Side-chain changes in a nanobody designed against a hydrogenase maturation protease

The starting design is a 123-residue nanobody, and its target is a hydrogenase maturation protease from Bacillota. Every structure and binding effect described here is computed rather than measured.

Target sequence: MKQIAVVGLGNPLLKDDGIGPRVVRELQKTGMPPGVRAVEAGGVLWSYWNLLRECRHVIAVDCMQGGGPAGAVYLMGLEQLNKIETGAGSDAWIGHELHFLDALKLAAHYGVRPEVTIIGVEPGEISFSLELSPVIEARLPRLVEIVRERCWCLMR

Starting design: EVQLLESGGGEVQPGGSLRLSCAASGFTSDNDIDSWYRQAPGKQREWVSTIGSPGNTEYAESVKGRFTISRDNAKNTLYLQMSSLRAEDTAVYYCAKYVKAISPGPSRWDDYWGQGTLVTVKP

The two are predicted to dock like this:
């Protein structure tokens, strides 16, 4: 059975920029599929090193400005993320994914190469707050649902 | 644009069965994520069941073993077979669909909802 890591990216102090951590917390509350582990991303790579070593696939959840309406959900693979990095200065799709990509490159140096999926969520509002915007809060069960569905797809 | 229409609701005795249908029109695909939600009077809308793009099914704990989600992609129709119905299953039932928009960049999933169908389980 494949082990899957769900990693919530973003800053929970910045309203909708905290959607990644919030999805992780909700997934933990409502039950995770077998073989799934979820963590809020933070600190240095070594703080979740064993999770990355033990998991074949990483789903990273992040706030992403893709030009859609608030709450829009984007799905991207590592190849697409690498193309964004190679395109230097492209700003529509860049959130915390570039920092995450750097962490994956460091992990690859030590022989850790999980497969990666990015789930991006269009924010409604970015500001100093611990609360999600109403439009994003209302979408939270749907966001958890898509993450859970991706976990099931990847277990096959 | 995708439009969703639920049907099959009605009144039923405790222990009875109903089959809900959700007909989709407009663009859809086999890769959509289809779900049922419900909202009882005075309560928040709650998740009931999902059938994902590879065909995996998931259920809320409260309905496991009693409800079965399925879909017929040729008819563009989602189903919820409900059995052993209880008074607490009384609610307006909504279908919801995430539809994957085709894009040369990152894929976008668009969220669509039906208008709901009422299920009443008599006391």
């Amino acid at each position: 059975m494949k082990q899957i890591a769900v990693v919530g990216l973003g800053n929970p102090l910045l309203k909708d920029d905290g959607i990644g951590p919030r999805v992780v917390r909700e997934l933990q509350k409502t039950g995770m599929p077998p073989g799934v582990r979820a963590v809020e991303a933070g600190g240095v790579l070594w703080s979740y090193w064993n999770l990355l070593r033990e998991c074949r696939h990483v789903i990273a959840v992040d706030c992403m400005q893709g030009g859609g309406p608030a709450g829009a959900v984007y799905l991207m693979g590592l190849e697409q993320l690498n193309k964004i990095e190679t395109g230097a200065g492209s700003d529509a799709w860049i959130g915390h994914e570039l920092h995450f990509l750097d962490a994956l490159k460091l992990a690859a140096h030590y022989g850790v190469r999980p497969e990666v999926t990015i789930i991006g969520v269009e924010p409604g509002e970015i500001s100093f707050s611990l609360e999600l915007s109403p439009v994003i809060e209302a979408r939270l069960p749907r966001l958890v649902e898509i993450v859970r569905e991706r976990c099931w797809c990847l277990m096959r | 644009e995708v439009q969703l229409l639920e049907s099959g609701g009605g009144e039923v005795q405790p222990g009875g069965s109903l089959r809900l249908s959700c007909a989709a029109s407009g663009f859809t695909s086999d890769n959509d994520i289809d779900s049922w939600y419900r909202q009882a009077p005075g309560k928040q809308r709650e998740w009931v069941s999902t059938i994902g793009s590879p065909g995996n099914t998931e259920y809320a704990e409260s309905v496991k073993g009693r409800f079965t989600i399925s879909r017929d992609n040729a008819k563009n129709t989602l189903y919820l077979q409900m059995s052993s119905l209880r008074a607490e299953d009384t609610a307006v039932y909504y279908c919801a669909k995430y539809v994957k928009a085709i894009s040369p960049g990152p894929s976008r999933w668009d969220d669509y909802w039906g208008q709901g169908t009422l299920v009443t389980v008599k006391p």

Residues are numbered sequentially along each chain, not by an antibody scheme. The nanobody sits against a target helix and a neighboring strand. On the helix, target Glu145 takes hydrogen bonds from binder Ser35, Tyr37 and Thr50, while target Arg142 forms a salt bridge with binder Asp111 and lies against binder Tyr37, Tyr98 and Trp113. CDR2 covers the far end of the helix, around target Glu149, Trp152 and Cys153. In CDR3, Ser107 and Trp109 pair backbone to backbone with Leu75 and Val73 of the target strand. This design is the current lead until a variant betters it.

Trial 1. The change is P54V, in CDR2, and its predicted effect is to improve binding relative to the start. Binder Pro54 rests on target Cys153, whereas Val54 reaches target Arg156, just beyond the helix. Elsewhere, binder Asp111 gains a salt bridge to target Arg139. Removing the proline ring may let the loop settle more comfortably while keeping a nonpolar side chain in place. This variant becomes the current lead.

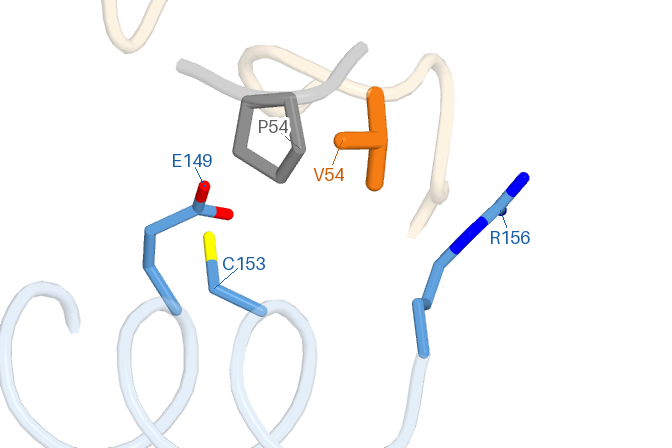
The P54V change, with the old side chain in gray, the new one in orange, and target Glu149, Cys153 and Arg156 in blue. Throughout, dashed lines are the polar contacts of just the one model drawn; only those that persist from model to model count as bonds in the text.

Trial 2. The V54W variant, set against the current lead, is predicted to be a roughly equivalent binder. The large indole keeps the contact with target Arg156 and spreads over Trp152 and Cys153, but binder Asn56 no longer lies against Trp152. The gain and loss may offset each other, so covering more surface need not help. Val54 stays.

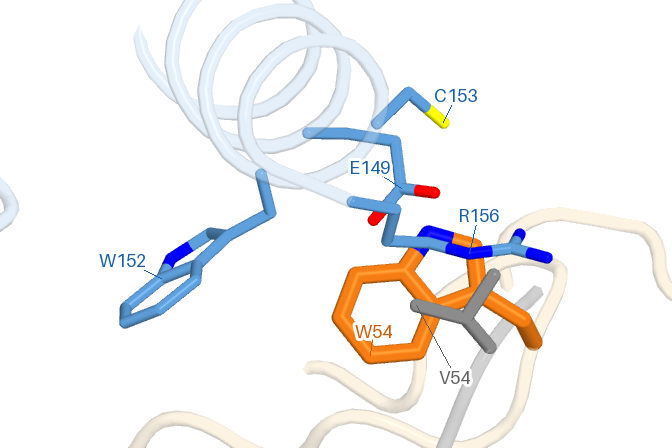
V54W beside target Glu149, Trp152, Cys153 and Arg156.

Trial 3. With I33K, in CDR1, predicted affinity falls sharply. Binder Ile33 leans on target Glu149 in the current lead, so a lysine might seem to offer a salt bridge, yet the variant cannot be placed reliably on the target. One inference is that the site needs a compact nonpolar group more than a complementary charge. Ile33 is retained.

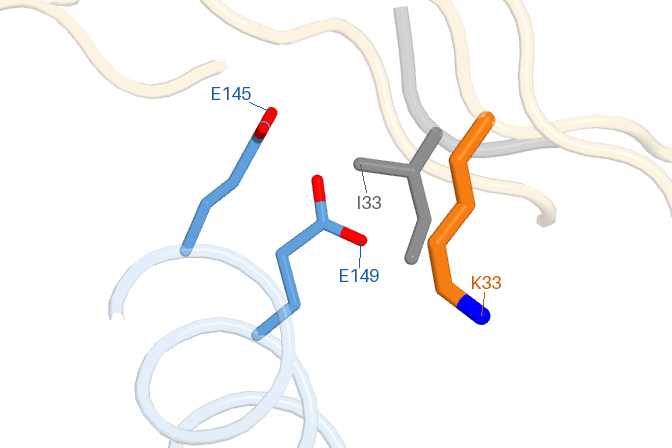
I33K with target Glu145 and Glu149.

Trial 4. The computed effect of S35Y, also in CDR1, is to reduce binding greatly. The small hydroxyl of binder Ser35 hydrogen bonds to target Arg142 and Glu145, and with tyrosine no dependable arrangement emerges. Tyrosine also has a hydroxyl, but its ring probably carries that group too far out and crowds the helix. The current lead stands.

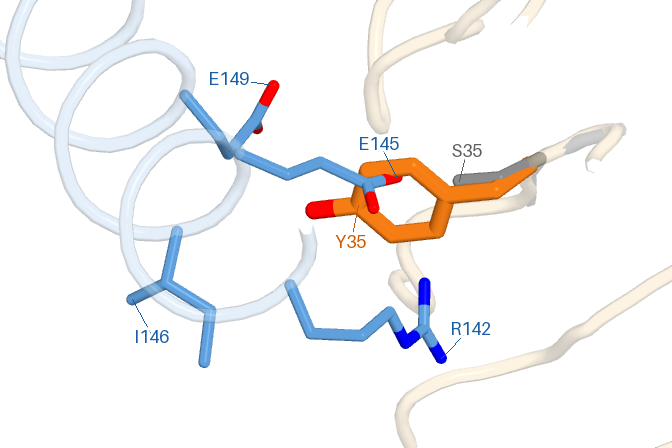
S35Y laid onto the earlier design's pose, with target Arg142, Glu145, Ile146 and Glu149.

Trial 5. The G105H variant is modelled as a weaker binder than the current lead. At this CDR3 position, glycine and histidine alike only graze target Gln80, so the contacts do not explain the loss. The loop may need backbone angles that glycine adopts more easily. Gly105 is kept.

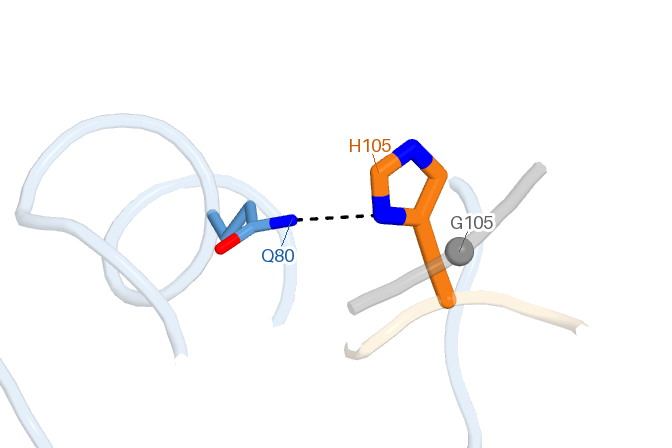
G105H near target Gln80.

Trial 6. For S53K/A96D, predicted affinity drops steeply. In the current lead, binder Ser53 hydrogen bonds to target Glu149 through both backbone and side chain, and binder Ala96 lies at the fringe of target Arg142. Each new charge looks complementary to its neighbor, but the variant has no trustworthy modelled position. Losing the serine hydroxyl or confining a charged group could be responsible, and the two changes cannot be separated. Neither is carried forward.

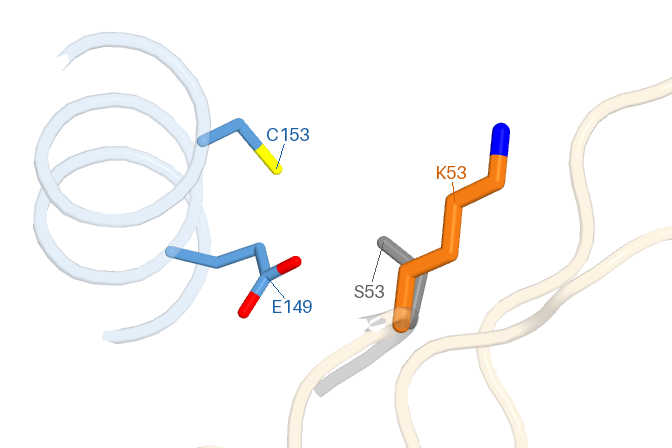
S53K laid onto the earlier design's pose, with target Glu149 and Cys153.

Trial 7. S107L, in CDR3, does essentially nothing to predicted binding. The backbone hydrogen bond to target Leu75 survives, as it requires no particular side chain, and the new leucine also touches Leu75. Meanwhile, binder Asp111 loses its salt bridge to target Arg139, which may cancel any benefit. Ser107 remains.

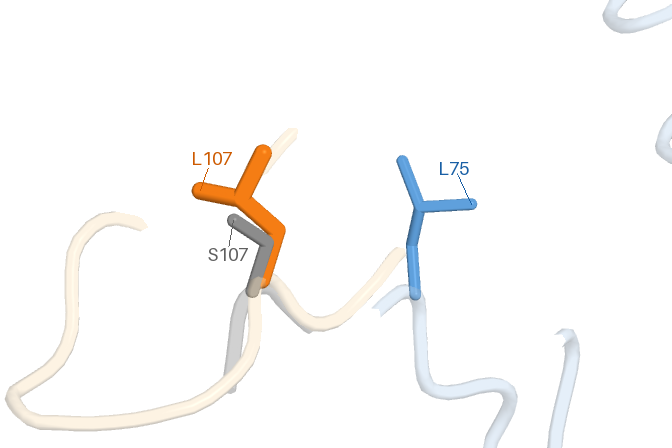
S107L alongside target Leu75.

Trial 8. The Y98L variant, set against the current lead, is predicted to be a much stronger binder. Binder Tyr98, in CDR3, hydrogen bonds to target Arg139 and presses against Arg142 and Ile146. Leucine gives up the hydrogen bond but keeps the packing. Binder Asp111 also closes in on target Arg142, and binder Arg108 meets target Pro69. A smaller aliphatic group plausibly fits Ile146 and the hydrocarbon stem of Arg142 better, allowing the loop to seat more snugly. This variant becomes the current lead.

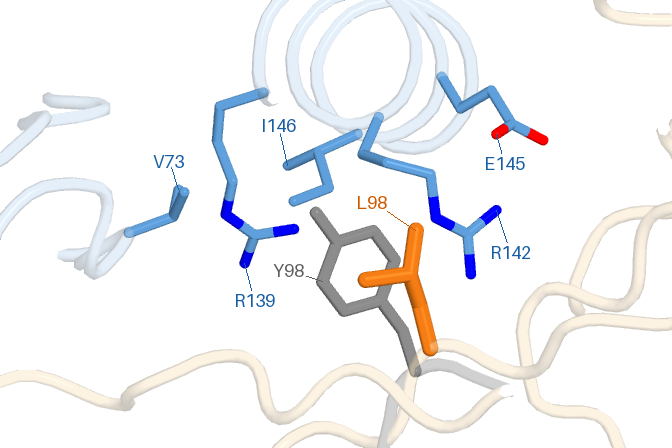
Y98L among target Val73, Arg139, Arg142, Glu145 and Ile146.

Trial 9. With K100L/W109Y, both in CDR3, predicted affinity increases. Binder Lys100 has no lasting contact with the target, whereas Leu100 lies against target Leu75. Binder Tyr109 preserves the tryptophan's backbone bond to target Val73 and its packing against Val73 and Ile146, and also reaches Leu75. Better coverage of this hydrophobic patch may outweigh the loss of the salt bridge between binder Glu58 and target Arg148, though neither change can be credited alone. Both enter the current lead.

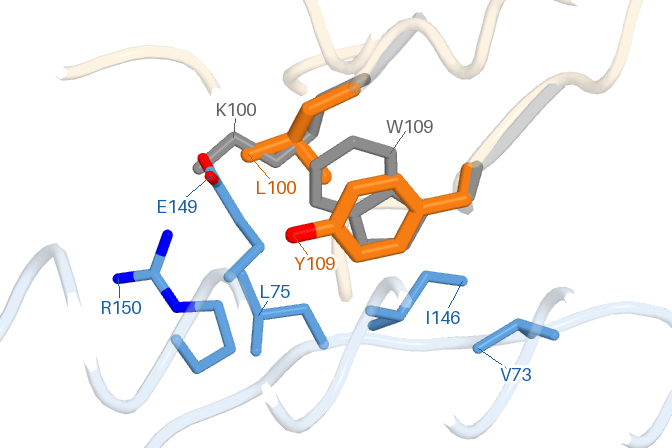
K100L/W109Y with target Val73, Leu75, Ile146, Glu149 and Arg150.

Trial 10. S35Y, now made on the updated lead, is predicted to reduce binding severely. This time the contacts can be read: binder Tyr35 touches target Arg142 but makes neither of the serine's hydrogen bonds, to Arg142 or Glu145. Nearby binder Tyr37 gains a hydrogen bond to Arg142 but loses its hold on target Glu145 and Pro141. This supports the inference that bulk here disrupts the polar network around Glu145. Ser35 stays.

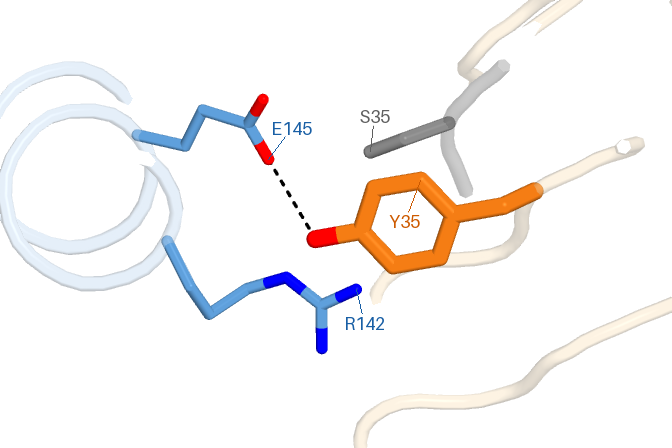
S35Y with target Arg142 and Glu145.

Trial 11. The N56F variant is expected to bind about as well as the current lead. Asparagine and phenylalanine at this CDR2 position both rest on target Trp152. Binder Glu58 regains its salt bridge to target Arg148, while binder Thr50 loses its packing against target Glu145. An aromatic partner for Trp152 apparently brings no net advantage, and Asn56 is kept.

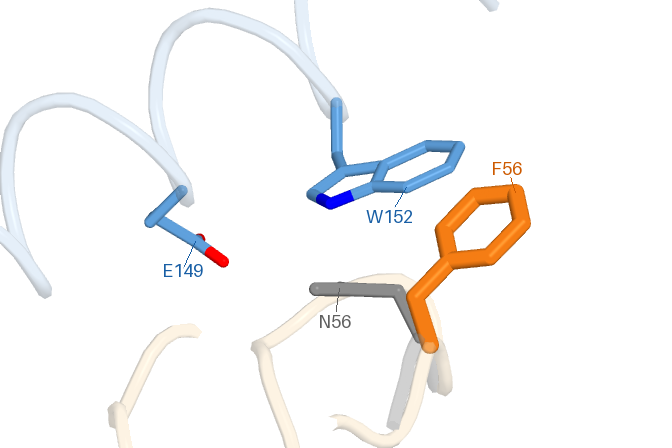
N56F next to target Glu149 and Trp152.

Trial 12. For N56D/D111W, computed affinity decreases greatly. Binder Asp56 hydrogen bonds to target Trp152 but brings a negative charge close to target Glu149. Binder Trp111 lies against target Arg142 without replacing the aspartate's salt bridges to Arg139 and Arg142, and binder Ser35 loses its bond to Arg142. Charge repulsion and lost ion pairs are both plausible causes, with their shares unknown. The current lead is unchanged.

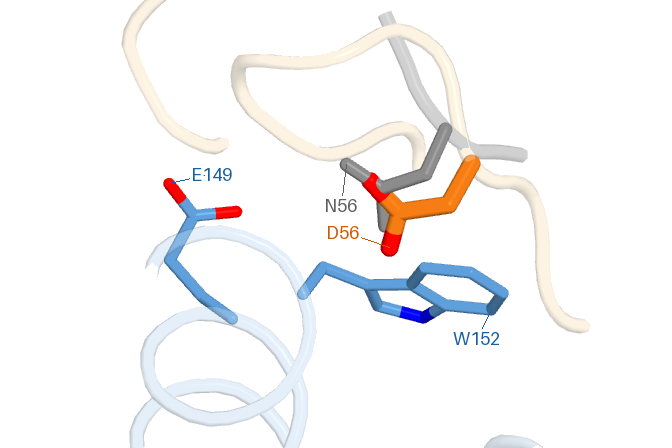
N56D with target Glu149 and Trp152.

Trial 13. The predicted effect of D111P, in CDR3, is a large loss of binding. Proline cannot form binder Asp111's salt bridges to target Arg139 and Arg142, and the variant's placement becomes uncertain. Together with the preceding trial, this suggests that the negative charge matters, although proline may also distort the backbone. Asp111 is retained.

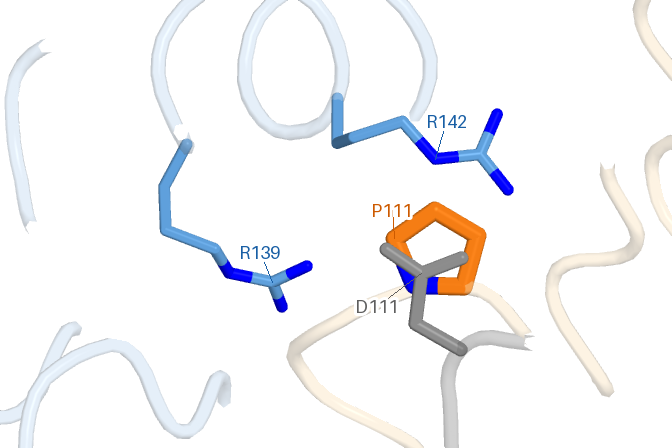
D111P laid onto the earlier design's pose, with target Arg139 and Arg142.

Trial 14. The Y109L variant is predicted to be a weaker binder than the current lead. Leucine keeps the backbone bond to target Val73 and still touches Val73, Leu75 and Ile146. The losses appear elsewhere: binder Leu100 parts from target Leu75, binder Ile33 from target Ile146, and binder Tyr37 from target Pro141. An aromatic ring may fill this space in a way that supports the surrounding packing. Tyr109 stays.

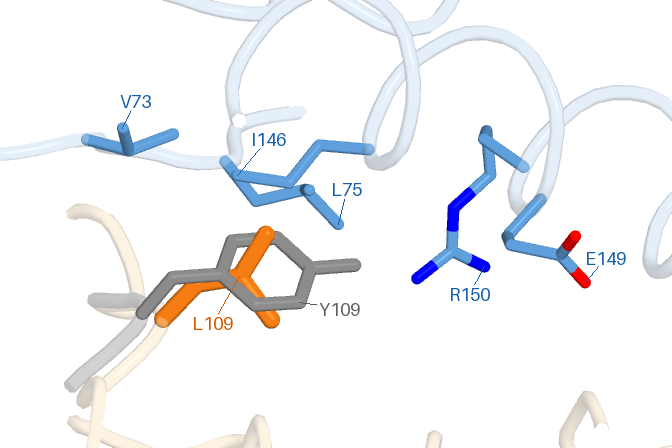
Y109L among target Val73, Leu75, Ile146, Glu149 and Arg150.

Trial 15. With T50V/P106L, predicted affinity is about maintained. Binder Val50 lacks the threonine hydroxyl that bonds to target Glu145, but it touches Glu145 and Trp152, and binder Trp47 now supplies a hydrogen bond to Glu145. Binder Leu106 adds target Tyr74 to the proline's contact with Met76. Hydrogen bonds from binder Glu58 to target Trp152 and from binder Gly105 to target Gln80 disappear. These exchanges seem to balance, although the individual changes may have opposing effects. Neither is adopted.

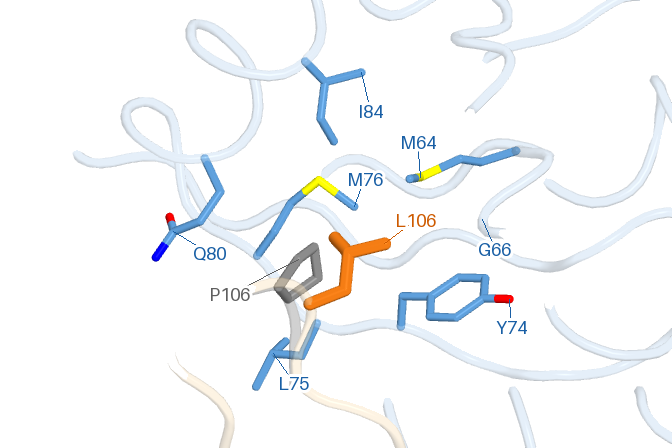
P106L with nearby target residues, including Tyr74, Leu75, Met76 and Gln80.

The best design of the series is the lead from trial 9. It carries P54V/Y98L/K100L/W109Y, has a confidently modelled interface, and is predicted to bind far better than the start.

Final design: EVQLLESGGGEVQPGGSLRLSCAASGFTSDNDIDSWYRQAPGKQREWVSTIGSVGNTEYAESVKGRFTISRDNAKNTLYLQMSSLRAEDTAVYYCAKLVLAISPGPSRYDDYWGQGTLVTVKP

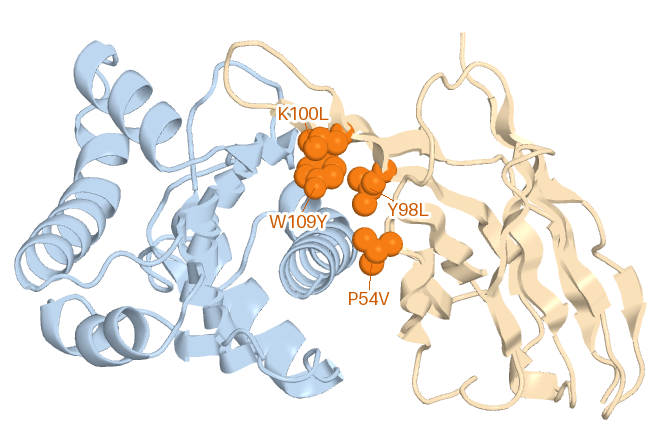
The whole final complex, with the target in pale blue, the binder in pale orange, and the side chains that differ from the start as orange spheres.

Against the charged face of the target helix, the predictions favor precisely placed polar groups. Binder Ser35, Tyr37 and Thr50 surround target Glu145, with position 35 apparently needing to stay small. Binder Ser53 bonds to target Glu149, and an acidic residue at binder position 111 pairs with target Arg139 and Arg142.

Over target Val73, Leu75 and Ile146, they favor well-fitted nonpolar groups on the binder: isoleucine at 33, leucine rather than tyrosine at 98, and leucine at 100 together with an aromatic ring at 109. The backbone at 107 and 109 should remain paired with the target strand. At the edge of the site, valine or tryptophan at binder position 54 is preferable to proline, while larger nonpolar groups at 56 and 107 bring no predicted gain.

The predictions argue against bulk at binder position 35, lysine at 33, histidine in place of Gly105, the paired charges of S53K/A96D, and removal of Asp111. A nearby opposite charge on the target is not enough reason to introduce a charged side chain, and a larger side chain is not necessarily a better fit.